An arginine projects from a helix beside a patch of valines and an exposed strand, marking the binding site on the target, a nucleotide-binding universal stress UspA family protein from Streptomyces sp. 840.1.

Target sequence: MMHIPPAHRPKGDGPRTIVTGVDGSPTSLRAAAYAAGLARRQGARMVAVHVIRPPFGANMAPMADIELRGTLKEIAEQVRDDVHDGAEHVGMQVEFVTADGDPYAQLVRVTNQLGADALVVGASTRVGHRIVGSLAVRLVRSGLWPVTVVP

The starting minibinder, 73 residues long: MTLRVKVRYDKKRGIFILTVYNEESGRVVAEILAEREELSREDLKKFFEEIDVPEEDAERALDEYFRLIRENQ

Computed backbone of the complex, before any changes:
Amino acid sequence: MMHIPPAHRPKGDGPRTIVTGVDGSPTSLRAAAYAAGLARRQGARMVAVHVIRPPFGANMAPMADIELRGTLKEIAEQVRDDVHDGAEHVGMQVEFVTADGDPYAQLVRVTNQLGADALVVGASTRVGHRIVGSLAVRLVRSGLWPVTVVP
Amino acid sequence: MTLRVKVRYDKKRGIFILTVYNEESGRVVAEILAEREELSREDLKKFFEEIDVPEEDAERALDEYFRLIRENQ
């Protein structure tokens, strides 16, 4: 049986792209800082993705829905500012993207649309200690990209 | 395919790197970058199990990881 090696990515096809998922937690921001450093060293594009997860079954009164969306937008703006501040510290520009929905599904969608080469995610925190959360496990099991987990 | 884990310490950055790779292709599937013991042995073992790293290799890698931490504190 003939072995078919993985296809090599030709050099010069454009800049490499690294995607990181950020939720504003200290671990996610540390993961973003790592991703920025990696992107700078490789001359790669960095895209930080923040997924806004609306509550399940949120059939709210119109005014309550408007207030919730406004609060979620303010949170996303703070995450964007935190990511940009961290990236500026390492001399790297970062693109910031928001998406609505399930974090796994939206990270996969955005990462695929960008033609990314790698994902960087932070570890989760549970009761005062870090774990490798289900998002990271799902991304690894998808087999679509190499995944770096920063505790 | 069969996943394996290798462990090393990057002295320049002060980080421990647990690299999960496909044994047949050599392709990297995942990496964990730790500066200390941010993740417990049990949490790391669960992660390796969840992504189908064979138990024997996960235990060998974890023994090495915690040994390297003790040696580089």

All structures and outcomes here are computed predictions, untested by experiment. Each step makes replacements in the parent, the best design so far. Residues belong to the binder unless marked as the target's.

## Step 1

Problem: Arg27 has no steady contact, Leu33 touches target Tyr34 and Thr148, Asp43 touches target Ile131, and Asp52 forms a salt bridge with target Arg141. Does Arg27→Met/Leu33→His/Asp43→Tyr/Asp52→Tyr improve complementarity?

Solution: No, predicted binding worsens greatly. His33 hydrogen-bonds to target Tyr34 and Tyr43 packs more widely, but Tyr52 merely rests against target Arg141. Losing the charge pair may contribute.

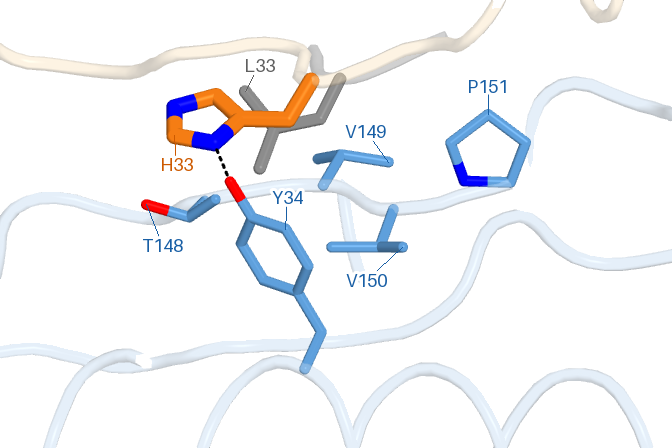
Leu33→His, old side chain gray and new orange, near target Tyr34 and Thr148 in blue. Here and below, any dashes link polar atoms that lie close in one sampled model; the description keeps to bonds found in a majority of the models.

## Step 2

Problem: Ile51 touches target Val140, next to the Asp52 salt bridge. Should we worry that Ile51→Leu/Asp52→Glu might wreck binding?

Solution: Yes, binding is predicted to worsen sharply. Leu51 still meets target Val140, but Phe47 loses that contact and Glu52 only grazes target Arg141. This corner seems sensitive to side-chain shape and length.

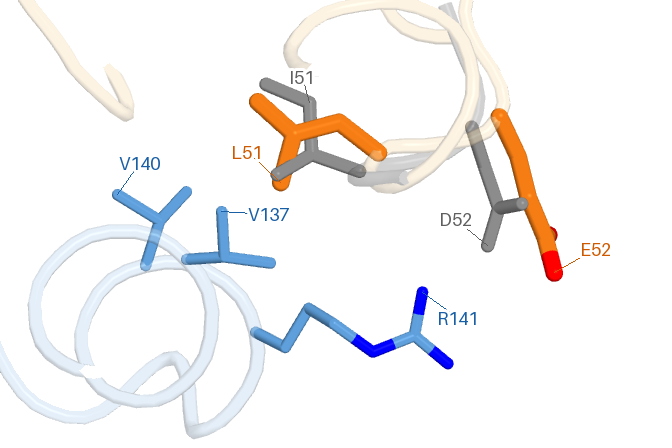
Ile51→Leu/Asp52→Glu near target Val137, Val140 and Arg141.

## Step 3

Problem: Val29 pairs its backbone with target Val147, while Glu50 touches target Val137 and hydrogen-bonds through its backbone to target Arg141. Is Val29→Phe/Glu50→Phe tolerated without loss of affinity?

Solution: No, much predicted affinity is lost. Phe29 reaches target Val140 and Gly143, but Phe50 loses the hydrogen bond. An acidic residue may suit the arginine's surroundings better than a ring.

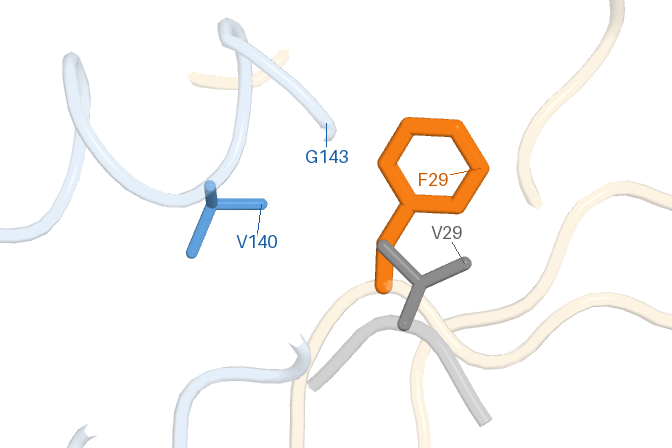
Val29→Phe beside target Val140 and Gly143.

## Step 4

Problem: Arg13 lies near target Arg41, Val29 pairs with the target strand, Ala34 grazes target Pro151, and Phe47 covers target Val132, Val137 and Val140. Does Arg13→Tyr/Val29→Trp/Ala34→Val/Phe47→Met make the binder less sticky?

Solution: Yes, far less sticky in the model. Trp29 adds packing, but Met47 reaches only target Val132. Uncovering the other valines plausibly outweighs the gain.

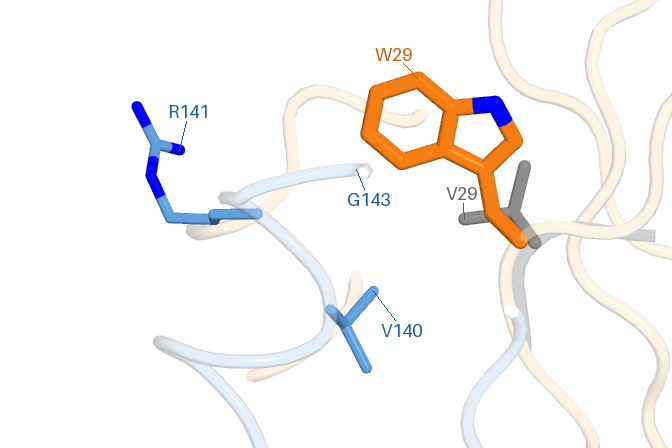
Val29→Trp near target Val140, Arg141 and Gly143.

## Step 5

Problem: Ile32 and Leu39 touch target Pro151, Leu39 also spans target Arg130 to Val132, Asp43 meets target Ile131, and Glu50 meets target Val137. Is the binder worse than the parent after Ile32→Tyr/Leu39→Phe/Asp43→Ser/Glu50→Asp?

Solution: Yes, it is predicted to bind far worse. Asp50 keeps the old contacts, but Tyr32 and Phe39 leave target Pro151 for other partners, and Ser43 makes little contact. The two new rings may compete for room.

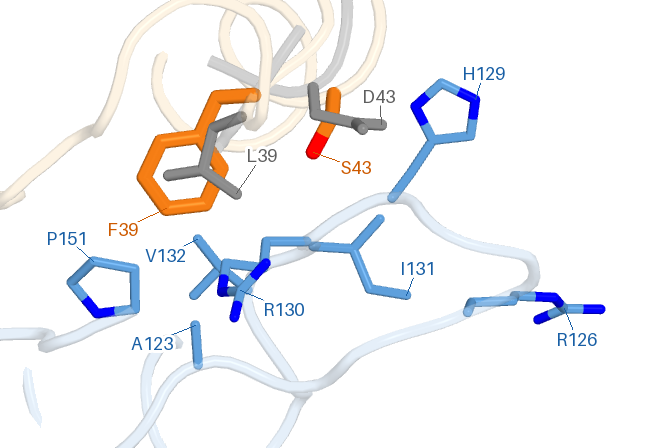
Leu39→Phe/Asp43→Ser near target Ala123, Arg130 and Ile131.

## Step 6

Problem: On the binder's third strand, Val29 and Leu33 pair their backbones with target Val147 and Val149, respectively. Is Val29→Leu/Leu33→Pro likely to harm binding?

Solution: No, a benefit is predicted, and this design becomes the parent. Leu29 keeps its pairing. Proline, lacking an amide hydrogen, gives up its backbone bond but nestles against target Tyr34, Thr148 and Val150. Arg13 gains a hydrogen bond to target Tyr34, and Arg27 one to the backbone of target Gly143. Together these may repay the loss.

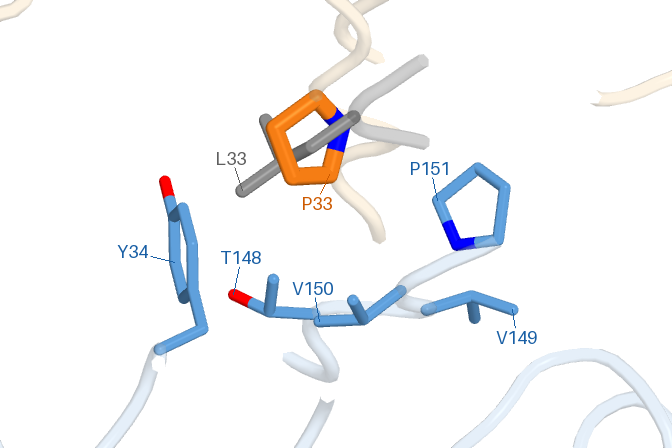
Leu33→Pro beside target Tyr34, Thr148 and Val150.

## Step 7

Problem: Arg27 bonds to target Gly143, Pro33 meets target Tyr34, Leu39 meets target Arg130 and Ile131, and Ile51 meets target Val140 and Arg141. Does Arg27→Ile/Pro33→Arg/Leu39→Ile/Ile51→Tyr improve the fit?

Solution: No, predicted binding is far worse. The binder cannot be placed reliably, so no contacts explain the result.

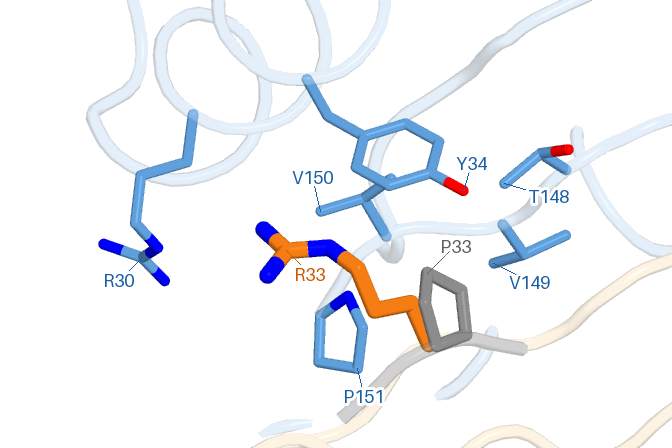
Pro33→Arg near target Arg30, Tyr34 and Thr148.

## Step 8

Problem: Arg13 bonds to target Tyr34, Glu31 pairs with target Val147 and Val149, Asp43 grazes target Ile131, and Phe47 covers the target valines. Is Arg13→Trp/Glu31→His/Asp43→Tyr/Phe47→Glu cause for worry?

Solution: Yes, binding is predicted to worsen greatly, and the binder's position becomes uncertain. Putting a charge against the nonpolar valines is one plausible cause.

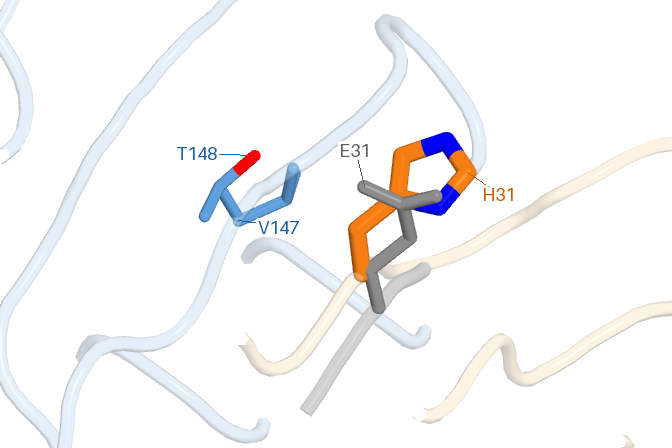
Glu31→His beside target Val147 and Thr148.

## Step 9

Problem: Val28, in a loop, brushes target Pro146, while Leu68, in the second helix, has no steady target contact. Is Val28→Ile/Leu68→Val tolerated?

Solution: Yes, with predicted affinity about unchanged, and the parent stays. Ile28 only skims target His8 and Pro146, and Arg13 loses its hydrogen bond. Both replacements seem too peripheral to matter much here.

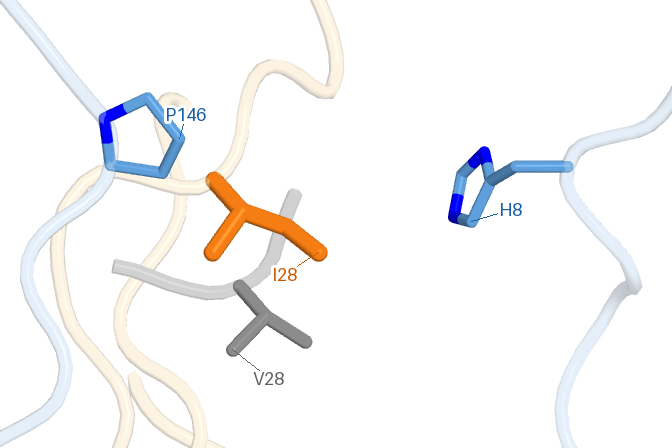
Val28→Ile near target His8 and Pro146.

## Step 10

Problem: Glu31 pairs with the target strand, Leu39 and Asp43 lie by target Ile131, and Ile51 touches target Val140 and Arg141. With Glu31→Leu/Leu39→Met/Asp43→Ser/Ile51→Arg, does the binder become less sticky?

Solution: Yes, it is expected to be much less sticky, and no dependable arrangement emerges. Arg51 might repel target Arg141, though no contacts confirm this.

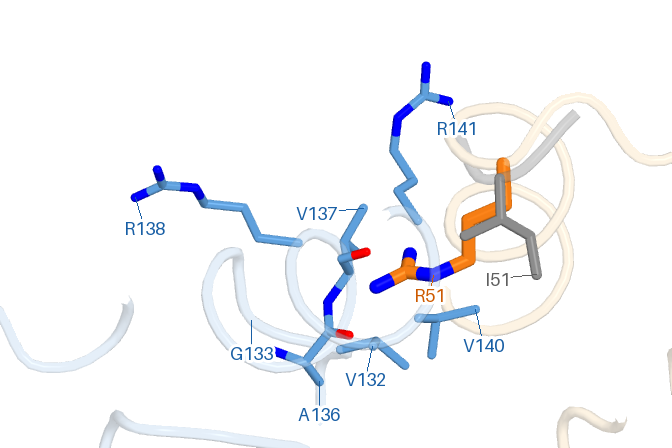
Ile51→Arg, overlaid on the parent's pose, near target Val137, Val140 and Arg141.

## Step 11

Problem: Arg13 bonds to target Tyr34 near the like charge of target Arg41, Val28 brushes target Pro146, Glu31 pairs with the target strand, and Leu39 touches target Arg130, Ile131 and Pro151. Does Arg13→Gln/Val28→Ile/Glu31→His/Leu39→Phe make a worse binder than the parent?

Solution: No, it is predicted to bind better and becomes the parent. Gln13 hydrogen-bonds to target Tyr34 and Arg41, Ile28 settles against target Pro146, His31 adds packing with target Thr148, and Phe39 extends to target Ala123 and Val132. Less repulsion and fuller packing probably help, but no single replacement can take the credit. His31 and Phe39 also appear in earlier, much poorer combinations.

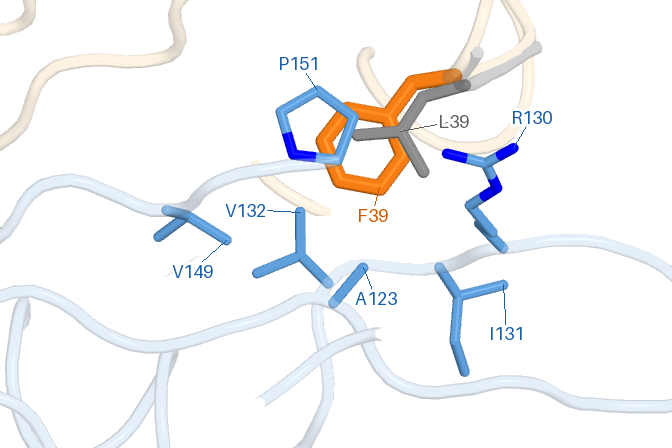
Leu39→Phe among target Ala123, Arg130, Ile131, Val132 and Pro151.

## Step 12

Problem: Ala30, within the pairing strand, touches target Val140, as does Phe47 from the first helix. Is Ala30→Pro/Phe47→Leu likely to be harmful?

Solution: Yes, it is predicted to be very harmful, leaving no trustworthy placement. Proline here may distort the strand, and leucine may cover too little of the valine patch.

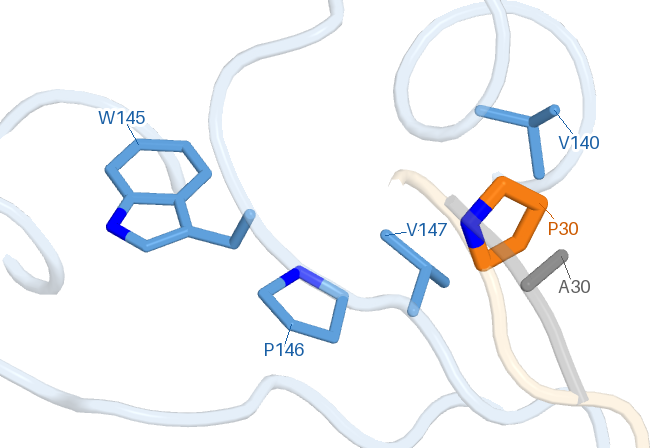
Ala30→Pro near target Val140, Trp145 and Val147.

## Step 13

Problem: Arg27 bonds to target Gly143, Pro33 and Glu38 touch target Pro151, and Phe47 sits on the target valines. Does Arg27→Lys/Pro33→Val/Glu38→Leu/Phe47→Arg improve complementarity?

Solution: No, modelled binding worsens greatly. The binder docks differently, with Val33 pairing with target Val147 and Arg47 landing near target Arg16. The valine patch probably cannot accommodate the charge.

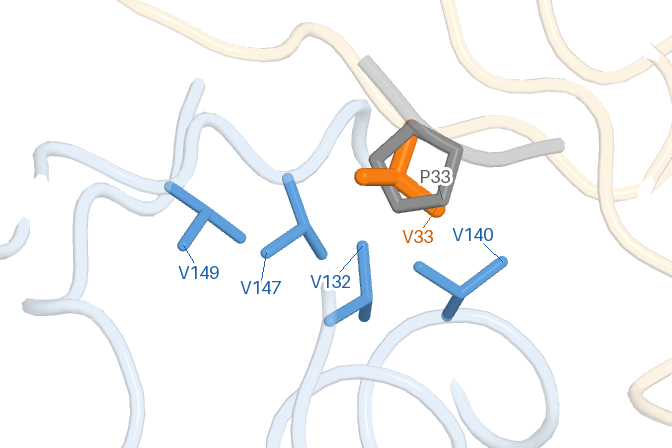
Pro33→Val, with the parent overlaid on the new pose, near target Val132, Val140 and Val147.

## Step 14

Problem: Gln13 bonds to target Tyr34 and Arg41, Ile32 grazes target Val149, Phe47 covers the target valines, and Asp52 pairs with target Arg141. Should we fear for binding with Gln13→Arg/Ile32→Trp/Phe47→Asn/Asp52→Glu?

Solution: Yes, a large loss is predicted. Glu52 keeps the salt bridge this time, but Asn47 leaves target Val137 and Val140, and Arg13 again faces a like charge. Both changes probably cost something.

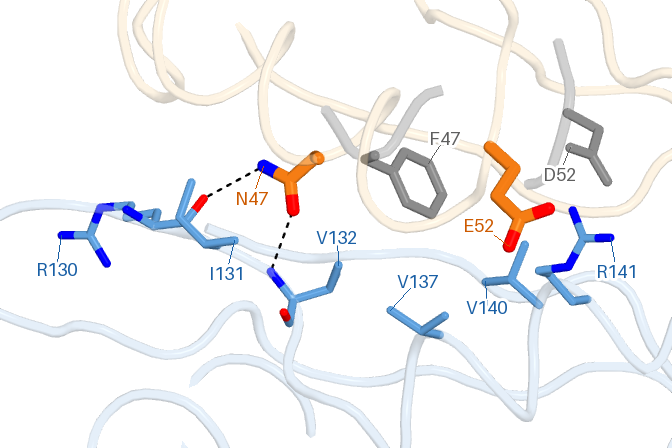
Phe47→Asn/Asp52→Glu near target Val132, Val137, Val140 and Arg141.

## Step 15

Problem: Leu29 pairs with target Val147, Pro33 touches target Tyr34, Thr148 and Pro151, and Phe47 and Ile51 share target Val140. Is Leu29→Gly/Pro33→Ile/Phe47→Leu/Ile51→Val tolerated without loss of affinity?

Solution: No, predicted affinity falls. Ile33 restores the backbone bond to target Val149, but both it and Gln13 lose target Tyr34, and Leu47 reaches only target Val132. Lost packing seems to outweigh the regained bond.

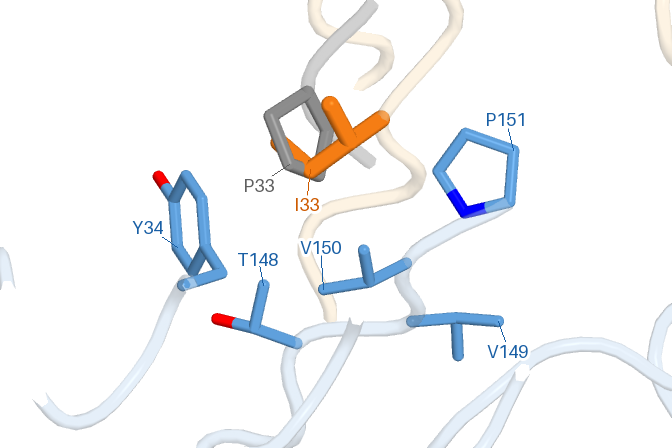
Pro33→Ile near target Tyr34, Thr148 and Val149.

## Step 16

Problem: Arg27 bonds to the backbone of target Gly143, and Phe47 spans the target valines. Does Arg27→Gln/Phe47→Ile leave the binder less sticky?

Solution: Yes, far less sticky by prediction. Gln27 preserves the bond, but the binder shifts and Ile47 meets target Ala123 instead of the valines. Losing the ring is the likelier cause.

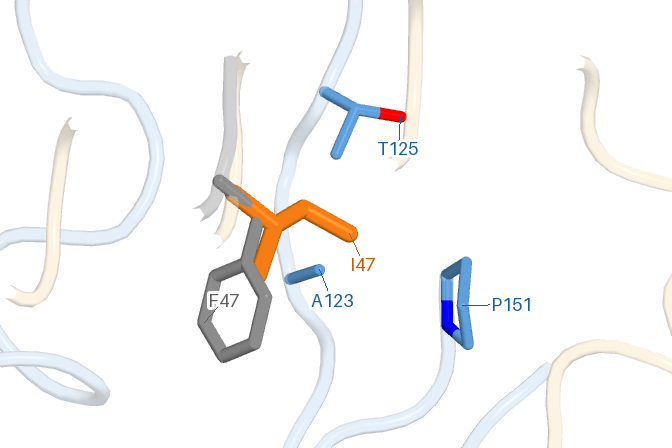
Phe47→Ile, with the parent overlaid on the new pose, near target Ala123, Thr125 and Pro151.

## Step 17

Problem: Gln13 bonds to target Tyr34 and Arg41, His31 touches target Thr148, Phe47 covers the target valines, and Asp52 pairs with target Arg141. Is the binder worse than the parent after Gln13→Val/His31→Tyr/Phe47→Ser/Asp52→Asn?

Solution: Yes, computed binding is far worse. Tyr31 gains target Pro146, probably too little to offset losing the hydrogen bonds at 13, most of the valine cover at 47 and the salt bridge at 52.

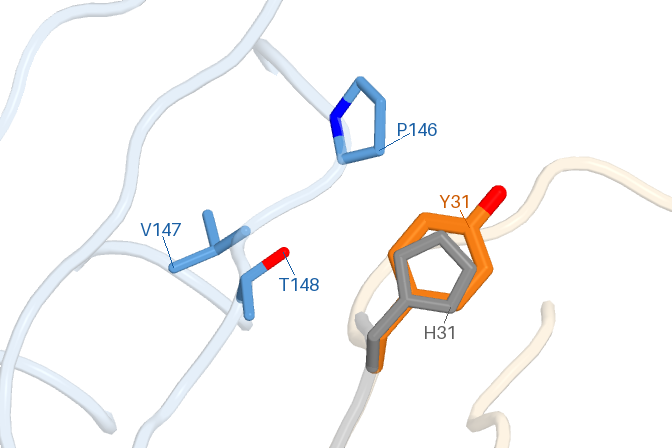
His31→Tyr beside target Pro146, Val147 and Thr148.

## What the target wants

The best design comes from step 11 and is predicted to bind far better than the start. It carries Arg13→Gln/Val28→Ile/Val29→Leu/Glu31→His/Leu33→Pro/Leu39→Phe.

Final sequence: MTLRVKVRYDKKQGIFILTVYNEESGRILAHIPAEREEFSREDLKKFFEEIDVPEEDAERALDEYFRLIRENQ

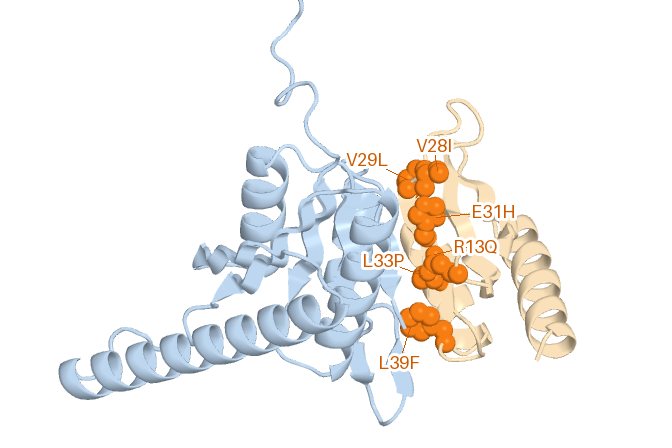
The final complex, target pale blue and binder pale orange, with side chains that differ from the start as orange spheres.

The predictions favor a binder strand whose backbone at 29 and 31 pairs with target Val147 and Val149, with Pro33 against target Tyr34. Alongside it, they favor Phe47 across target Val132, Val137 and Val140, supported by nonpolar Ala30 and Ile51. Every variant lacking Phe47 fares worse, although none changes it alone.

Around this core, the favored combination has an aromatic residue at 39 between target Arg130 and Pro151, a neutral hydrogen-bonding residue at 13 beside target Tyr34 and Arg41, and aspartate at 52 facing target Arg141.

With the caution that replacements always come in groups, the predictions argue against smaller or charged residues at 47, proline at 30, bulky rings at 29 or 32, and positive charges beside the target's arginines.